User: The target is a bacterial protein containing an SseB N-terminal domain, and the binder is a 65-residue minibinder.

Target sequence: MTAIDKALEIFRQDTNNQENQSQFFDLFLNTTFFVPIVPEDEKEKAGISAGQGVLPLVIEAEGCDYLMLFDSRERMNAWADAEIECVEVPGFLLAATSEPPLCWALNVGTDHSKQFVPEEIVWLKEAVERCQAEAEAAEKAEAGANEN

Starting binder: SPSLSPAERRLAERLRRGFREARELLRTDPEYRELAAVFAAIMRGERRPRTPNGETYDEYLRRRR

Folding the sequences together gives this model.
Amino acid sequence: MTAIDKALEIFRQDTNNQENQSQFFDLFLNTTFFVPIVPEDEKEKAGISAGQGVLPLVIEAEGCDYLMLFDSRERMNAWADAEIECVEVPGFLLAATSEPPLCWALNVGTDHSKQFVPEEIVWLKEAVERCQAEAEAAEKAEAGANEN
Amino acid sequence: SPSLSPAERRLAERLRRGFREARELLRTDPEYRELAAVFAAIMRGERRPRTPNGETYDEYLRRRR
Repeated sequence: MTAIDKALEIFRQDTNNQENQSQFFDLFLNTTFFVPIVPEDEKEKAGISAGQGVLPLVIEAEGCDYLMLFDSRERMNAWADAEIECVEVPGFLLAATSEPPLCWALNVGTDHSKQFVPEEIVWLKEAVERCQAEAEAAEKAEAGANEN
Repeated sequence: SPSLSPAERRLAERLRRGFREARELLRTDPEYRELAAVFAAIMRGERRPRTPNGETYDEYLRRRR
């Protein structure tokens, strides 16, 4: 039972409870996830250079494209029934970098899985953008106040 | 911190490219679709699914290496 599992379970008990929803999403944005990627040898065969980026595994299901996310390496490897290559990504970077119609599938193969639809991801991205803008404004104000 | 570090900015750029390329390959590349089909079956709850060629994910990885 991970912290993500507990927060998700509480959120699901009353999905209209905005405090529980906010607690789950805040935890998600501040958790690092394991994201399966195509092995390096396969990127070379596909003509994708190793220096241009990572190539995540994306799955089409029910008309959506899903990125797989796991909150532990053990859950990821159990899902694949193999040890697989991955990249570790904070939730706020997943939100900042995901574009519609990409969806997420969290902890697939467990009793604590959640699918994120593009509308939820956009909401999270906008929350991240607001936090970044506020931090930049605070940094500029602090820099102006710290003259010696 | 809400501000991205230089390492986080580099990772974000790599991810944006990776997501675009993955979505394109999912539509256009039979080998990528074969791998994705194995994981889609797992997502649906199938245990130890096989590609259309009869391979598990582990067998597919060994062949592709």

What is the site like?

Advisor: It is broad and largely nonpolar. The binder's first helix runs from target F92, L93 and T97 toward P56 and V58. Its second covers L57, I59 and W79, and its third reaches I84 and E42. Every structure and outcome here is computed, and none is measured.

User: Is the binder's I42→G mutant stronger?

Advisor: Yes, it is predicted to be stronger and becomes the current lead. I42, in the second helix, rests against target W79. Glycine only grazes that residue, but binder P49 now reaches it. Removing the branched side chain may let the following loop settle closer.

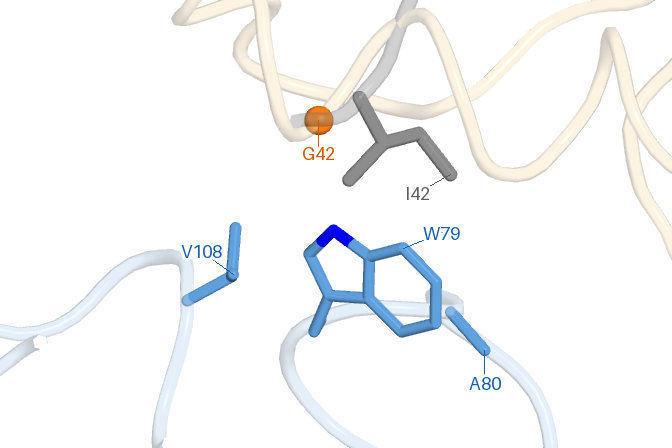
I42→G beside target W79, A80 and V108, with the old side chain gray, the new one orange and target residues blue. Throughout, dashed lines are the polar contacts of just the one model drawn; some don't hold up in repeat predictions, and the text doesn't count them.

User: How would you describe the impact of L4→Y + L35→I + V38→I?

Advisor: Positive, by the predictions, so all three are kept. In the binder's opening loop, Y4 covers target F92 and L93 as leucine does, with a broader ring. In the second helix, I35 loosens leucine's hold on target V38 and L57, while binder position 38 has no lasting contact either way. Binder E21 gains a hydrogen bond to the target G51 backbone. No substitution can be credited alone.

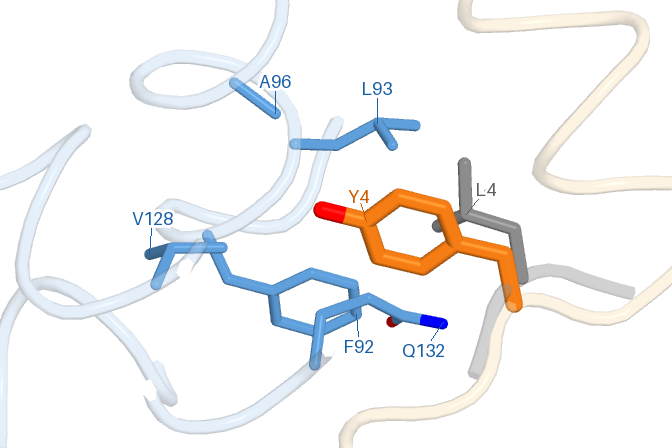
L4→Y with target F92, L93, A96, V128 and Q132.

User: Suppose L15→W + E31→H + D58→F goes in. What happens to binding?

Advisor: Predicted binding falls sharply. L15, in the first helix, fits against target V89, L93 and T97, whereas tryptophan reaches further, to P56, L67 and L94. H31 keeps glutamate's contact with target A46, and F58, like aspartate, only brushes A82. Crowding by the tryptophan is plausible, though not isolated.

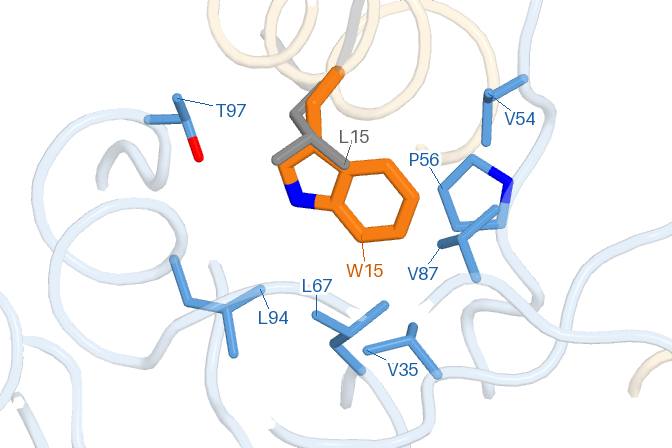
L15→W among target V35, V54, P56, L67, V87, L94 and T97.

User: Does F19→P bind more strongly?

Advisor: No, it is predicted to be far weaker. Binder F19 nestles among target P56, L67, T97, S98 and L102, and proline keeps only P56 and L102. It probably leaves a hydrophobic hollow underfilled and, lacking a backbone NH, disturbs the first helix.

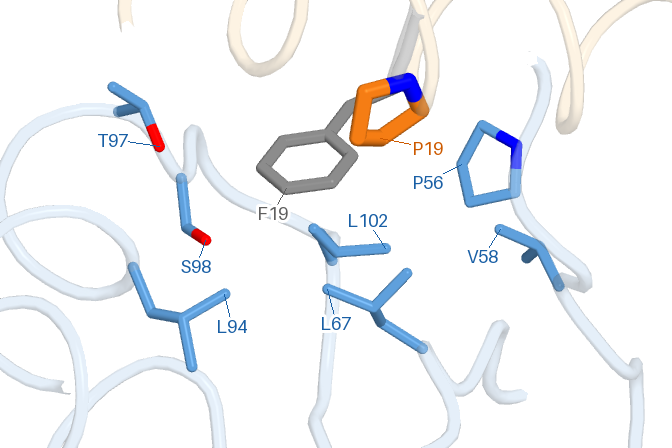
F19→P with target P56, L67, T97, S98 and L102.

User: What is the impact of E8→Y + A22→S?

Advisor: Most likely negligible in the model, so the current lead stays. Both lie in the first helix. Y8 adds target P90 to glutamate's F92 contact. S22 keeps alanine's place against target P56 and V58 and hydrogen-bonds to the P56 backbone. Losses elsewhere, including binder E21's bond to G51, may offset these gains.

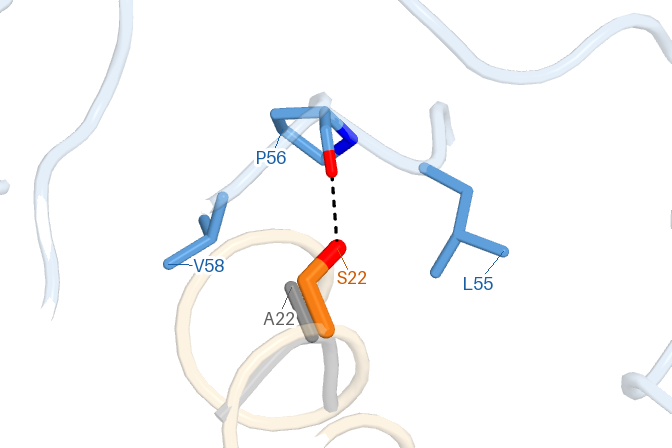
A22→S beside target L55, P56 and V58.

User: What happens to binding with R50→M?

Advisor: It is expected to stay put, and the substitution is dropped. Binder R50, in the loop after the second helix, forms a salt bridge with target D81, while methionine finds no stable partner. That charge pair seems dispensable, perhaps because water competes for it.

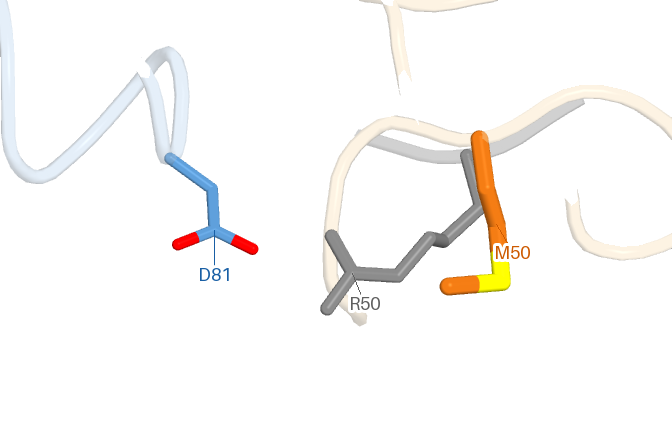
R50→M near target D81.

User: Is E21→M + E31→T + L61→Q a stronger binder?

Advisor: No, it is predicted to bind about as well, and the lead is unchanged. M21 trades glutamate's contacts with target A50 and G51 for nonpolar contact with L55. T31 still meets target A46. In the third helix, Q61 loosens leucine's contact with target E42, but binder R64 gains a salt bridge there. These exchanges may cancel.

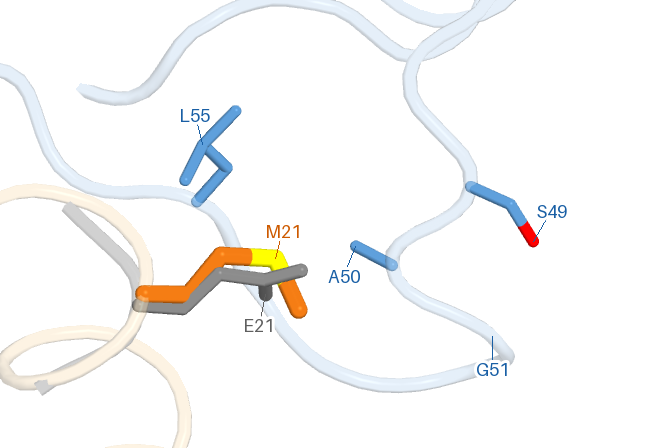
E21→M with target S49, A50, G51 and L55.

User: How would you describe the effect of L15→R + T56→I?

Advisor: Strongly negative, according to the prediction. The mutant cannot be placed reliably on the target, so its contacts are unknown. In the current lead, loop residue T56 has no persistent contact, while L15 lies against target V89, L93 and T97. Putting a charge in that greasy patch is the likelier cause.

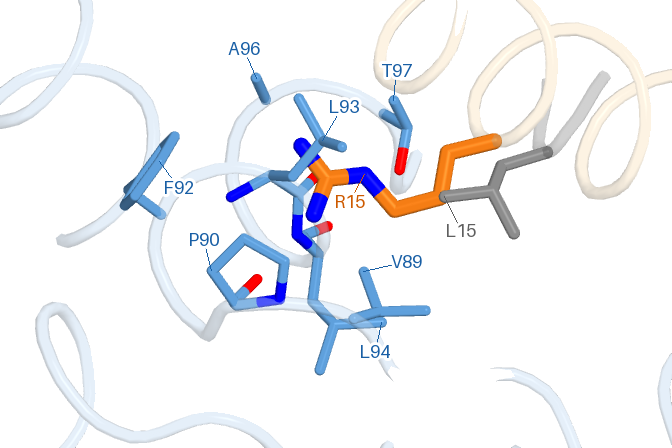
L15→R, laid onto the earlier design's pose, with target V89, F92, L93, L94 and T97.

User: Say I introduce E31→H + A40→H. What does binding do?

Advisor: Predicted binding increases, making this the current lead. Both sit in the second helix. H31 touches target A46 just as glutamate does. A40 hardly reaches the target, whereas histidine lies against I59 and hydrogen-bonds to the E60 backbone. That suits a strand offering both nonpolar surface and a backbone partner, though either substitution could contribute.

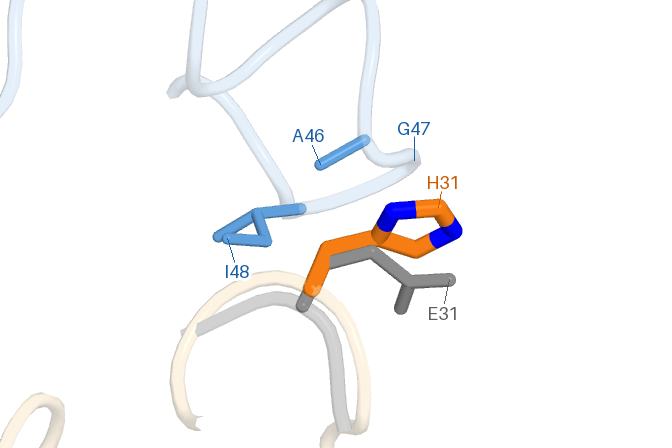
E31→H beside target A46, G47 and I48.

User: Is the P49→Y mutant stronger?

Advisor: No, it is modelled as weaker. Binder P49 rests on target A80. Tyrosine adds contact with W79 and a hydrogen bond to its backbone, but binder G42 loses its own bond to W79, and R44 its salt bridge with target E62. Proline may hold this loop in a shape that serves its neighbors.

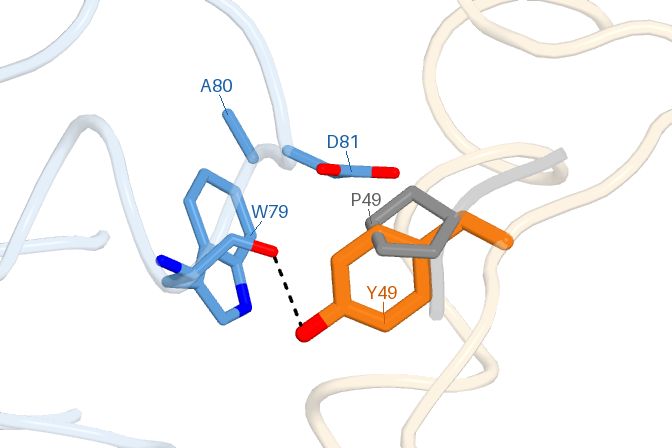
P49→Y with target W79, A80 and D81.

User: What impact does A12→G + F39→Y have?

Advisor: A negative one, the predictions suggest. Binder position 12 only skims target L93 and T97 either way. F39 sits among target L57, I59, W79, A80 and I84, and tyrosine keeps all but I84. Its hydroxyl may suit that nonpolar pocket poorly, or glycine may loosen the first helix.

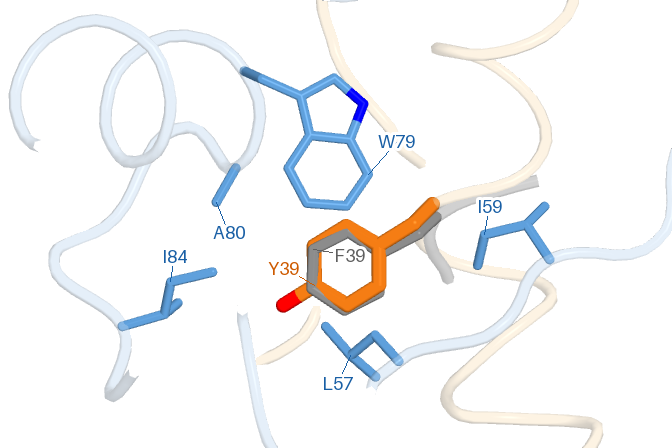
F39→Y among target L57, I59, W79, A80 and I84.

User: What happens to binding if L15→V + D58→Y is introduced?

Advisor: Computed binding drops steeply. V15 keeps target T97 but loses leucine's contact with V89. In the third helix, Y58 retains aspartate's contact with target A82 and the hydrogen bond to the E83 backbone. Valine is shorter and less suited to helices, which may explain part of the loss.

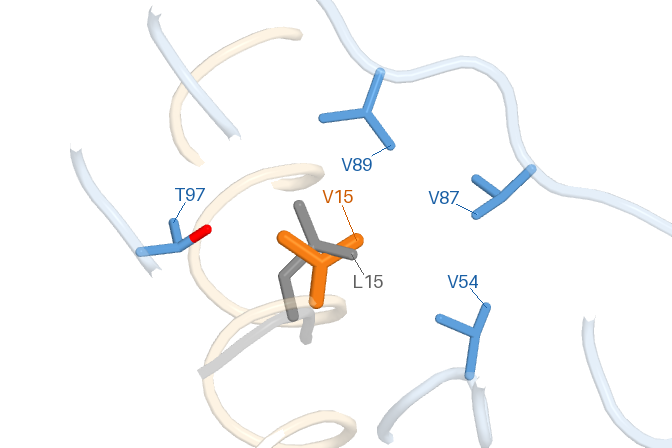
L15→V with target V54, V87, V89 and T97.

User: Does H40→F make a stronger binder?

Advisor: No, a weaker one is predicted. Phenylalanine keeps target I59 and adds A61, but gives up histidine's hydrogen bond to the E60 backbone. Binder F39 also slips off target I84. A polar ring seems more useful here than extra nonpolar surface.

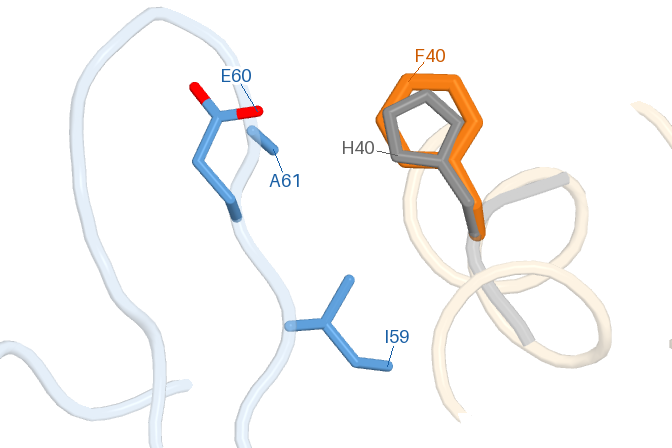
H40→F beside target I59, E60 and A61.

User: How would you describe the impact of R27→E?

Advisor: Negligible, as modelled, so R27 stays. This arginine in the first helix pairs with target D65, and glutamate makes no consistent contact. Since even reversing the charge is tolerated, the salt bridge probably contributes little.

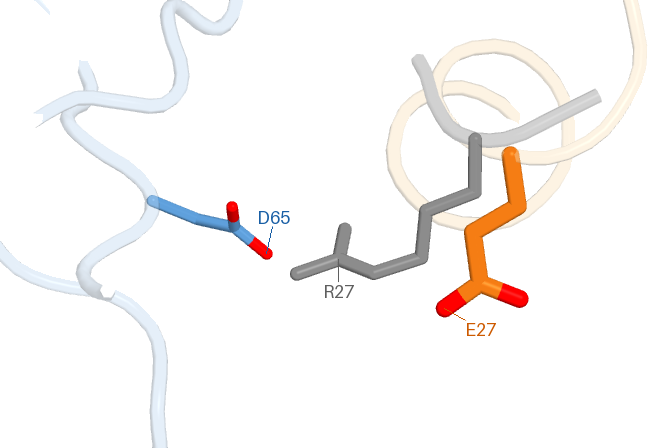
R27→E near target D65.

User: And if Y57→T goes in, what happens?

Advisor: Binding is predicted to decrease greatly. Binder Y57, in the third helix, leans on target I84. Threonine instead touches A82 and hydrogen-bonds to the A80 backbone, while binder F39 loses I84 and G42 its bond to W79. The large ring may brace this whole corner of the interface.

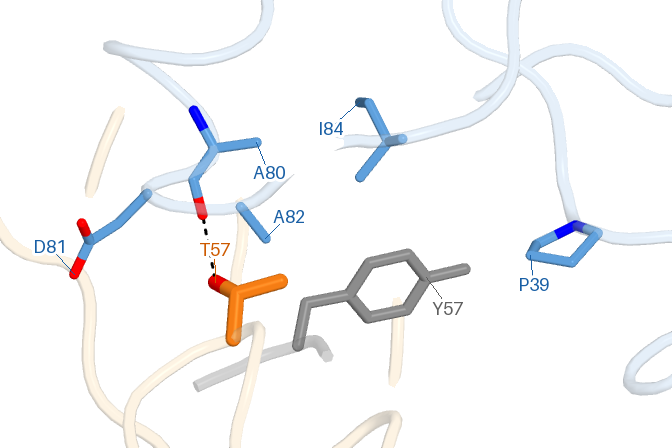
Y57→T with target P39, A80, D81, A82 and I84.

User: Is R14→H + R50→Y + L61→K any stronger?

Advisor: No, it is predicted to be much weaker. H14, in the first helix, keeps target G53 but loses arginine's hydrogen bond to the Q52 backbone. Y50 forfeits the D81 salt bridge, and K61 scarcely reaches leucine's partner, target E42. Earlier mutants tolerate changes at binder 50 and 61, which casts suspicion on H14, but those use different replacements.

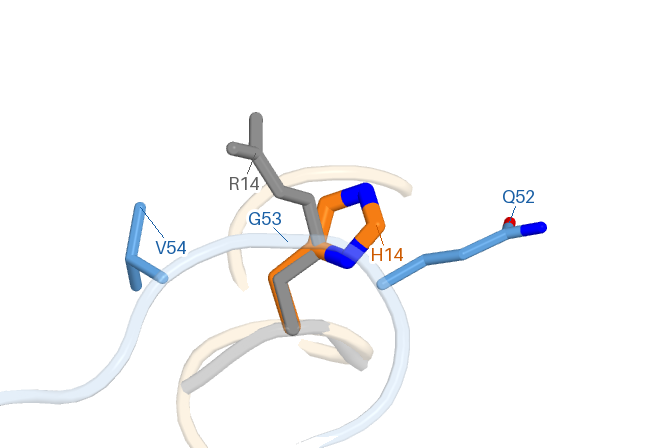
R14→H beside target Q52, G53 and V54.

User: What is the effect of D58→Y alone?

Advisor: Negative, most likely, in the model. Tyrosine stays on target A82, but aspartate's hydrogen bond to the E83 backbone goes, as does binder F39's contact with I84. The bond survives in L15→V + D58→Y, so bulk shifting this corner may matter more. That double mutant fares worse still, suggesting valine has its own cost.

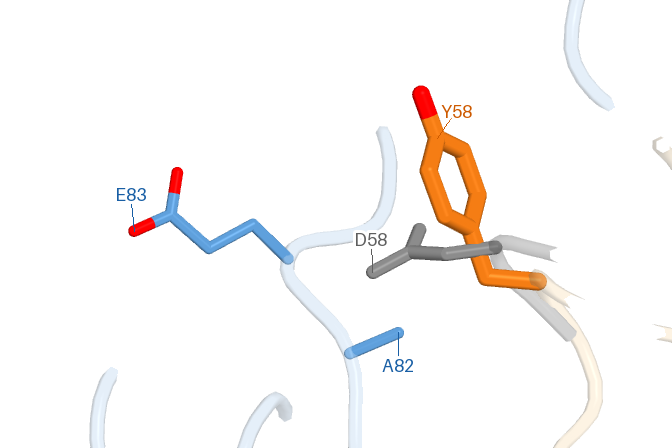
D58→Y with target A82 and E83.

User: Which design comes out best overall?

Advisor: The one carrying L4→Y + E31→H + L35→I + V38→I + A40→H + I42→G. It is predicted to bind far better than the start, with a confidently modelled interface.

Final binder: SPSYSPAERRLAERLRRGFREARELLRTDPHYREIAAIFHAGMRGERRPRTPNGETYDEYLRRRR

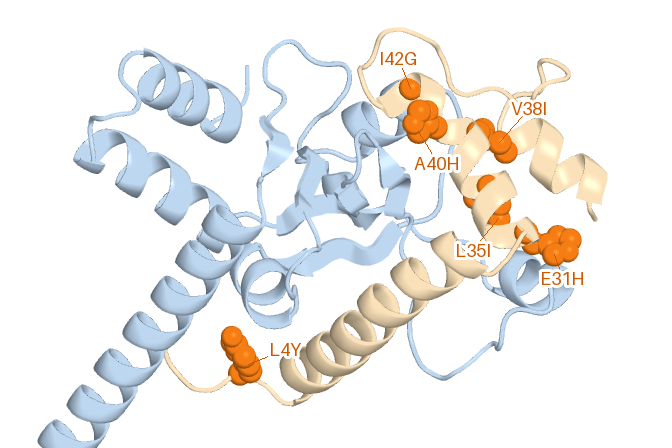
The final complex, with the target pale blue, the binder pale orange and side chains that differ from the start as orange spheres.

User: So what does this target want from a binder?

Advisor: The predictions favor well-fitted hydrophobic side chains at its nonpolar patches. On the binder's first helix, that means leucine at 15, against target V89 and T97, and phenylalanine at 19, among P56, L67 and L102. Further along, they favor Y57 on target I84 and probably F39 in the pocket by L57, I59 and W79.

They also favor glycine at binder 42, proline at 49, aspartate over tyrosine at 58, and histidine at 40, which can bond to the target's E60 backbone. The salt bridges from binder R27 and R50 look optional.

The things to avoid are proline at 19, a small residue at 57, a purely nonpolar ring at 40 and, judging from combined mutants, a bulkier, shorter or charged residue at 15. Extra contacts alone do not ensure better predicted binding, especially when neighboring residues lose theirs.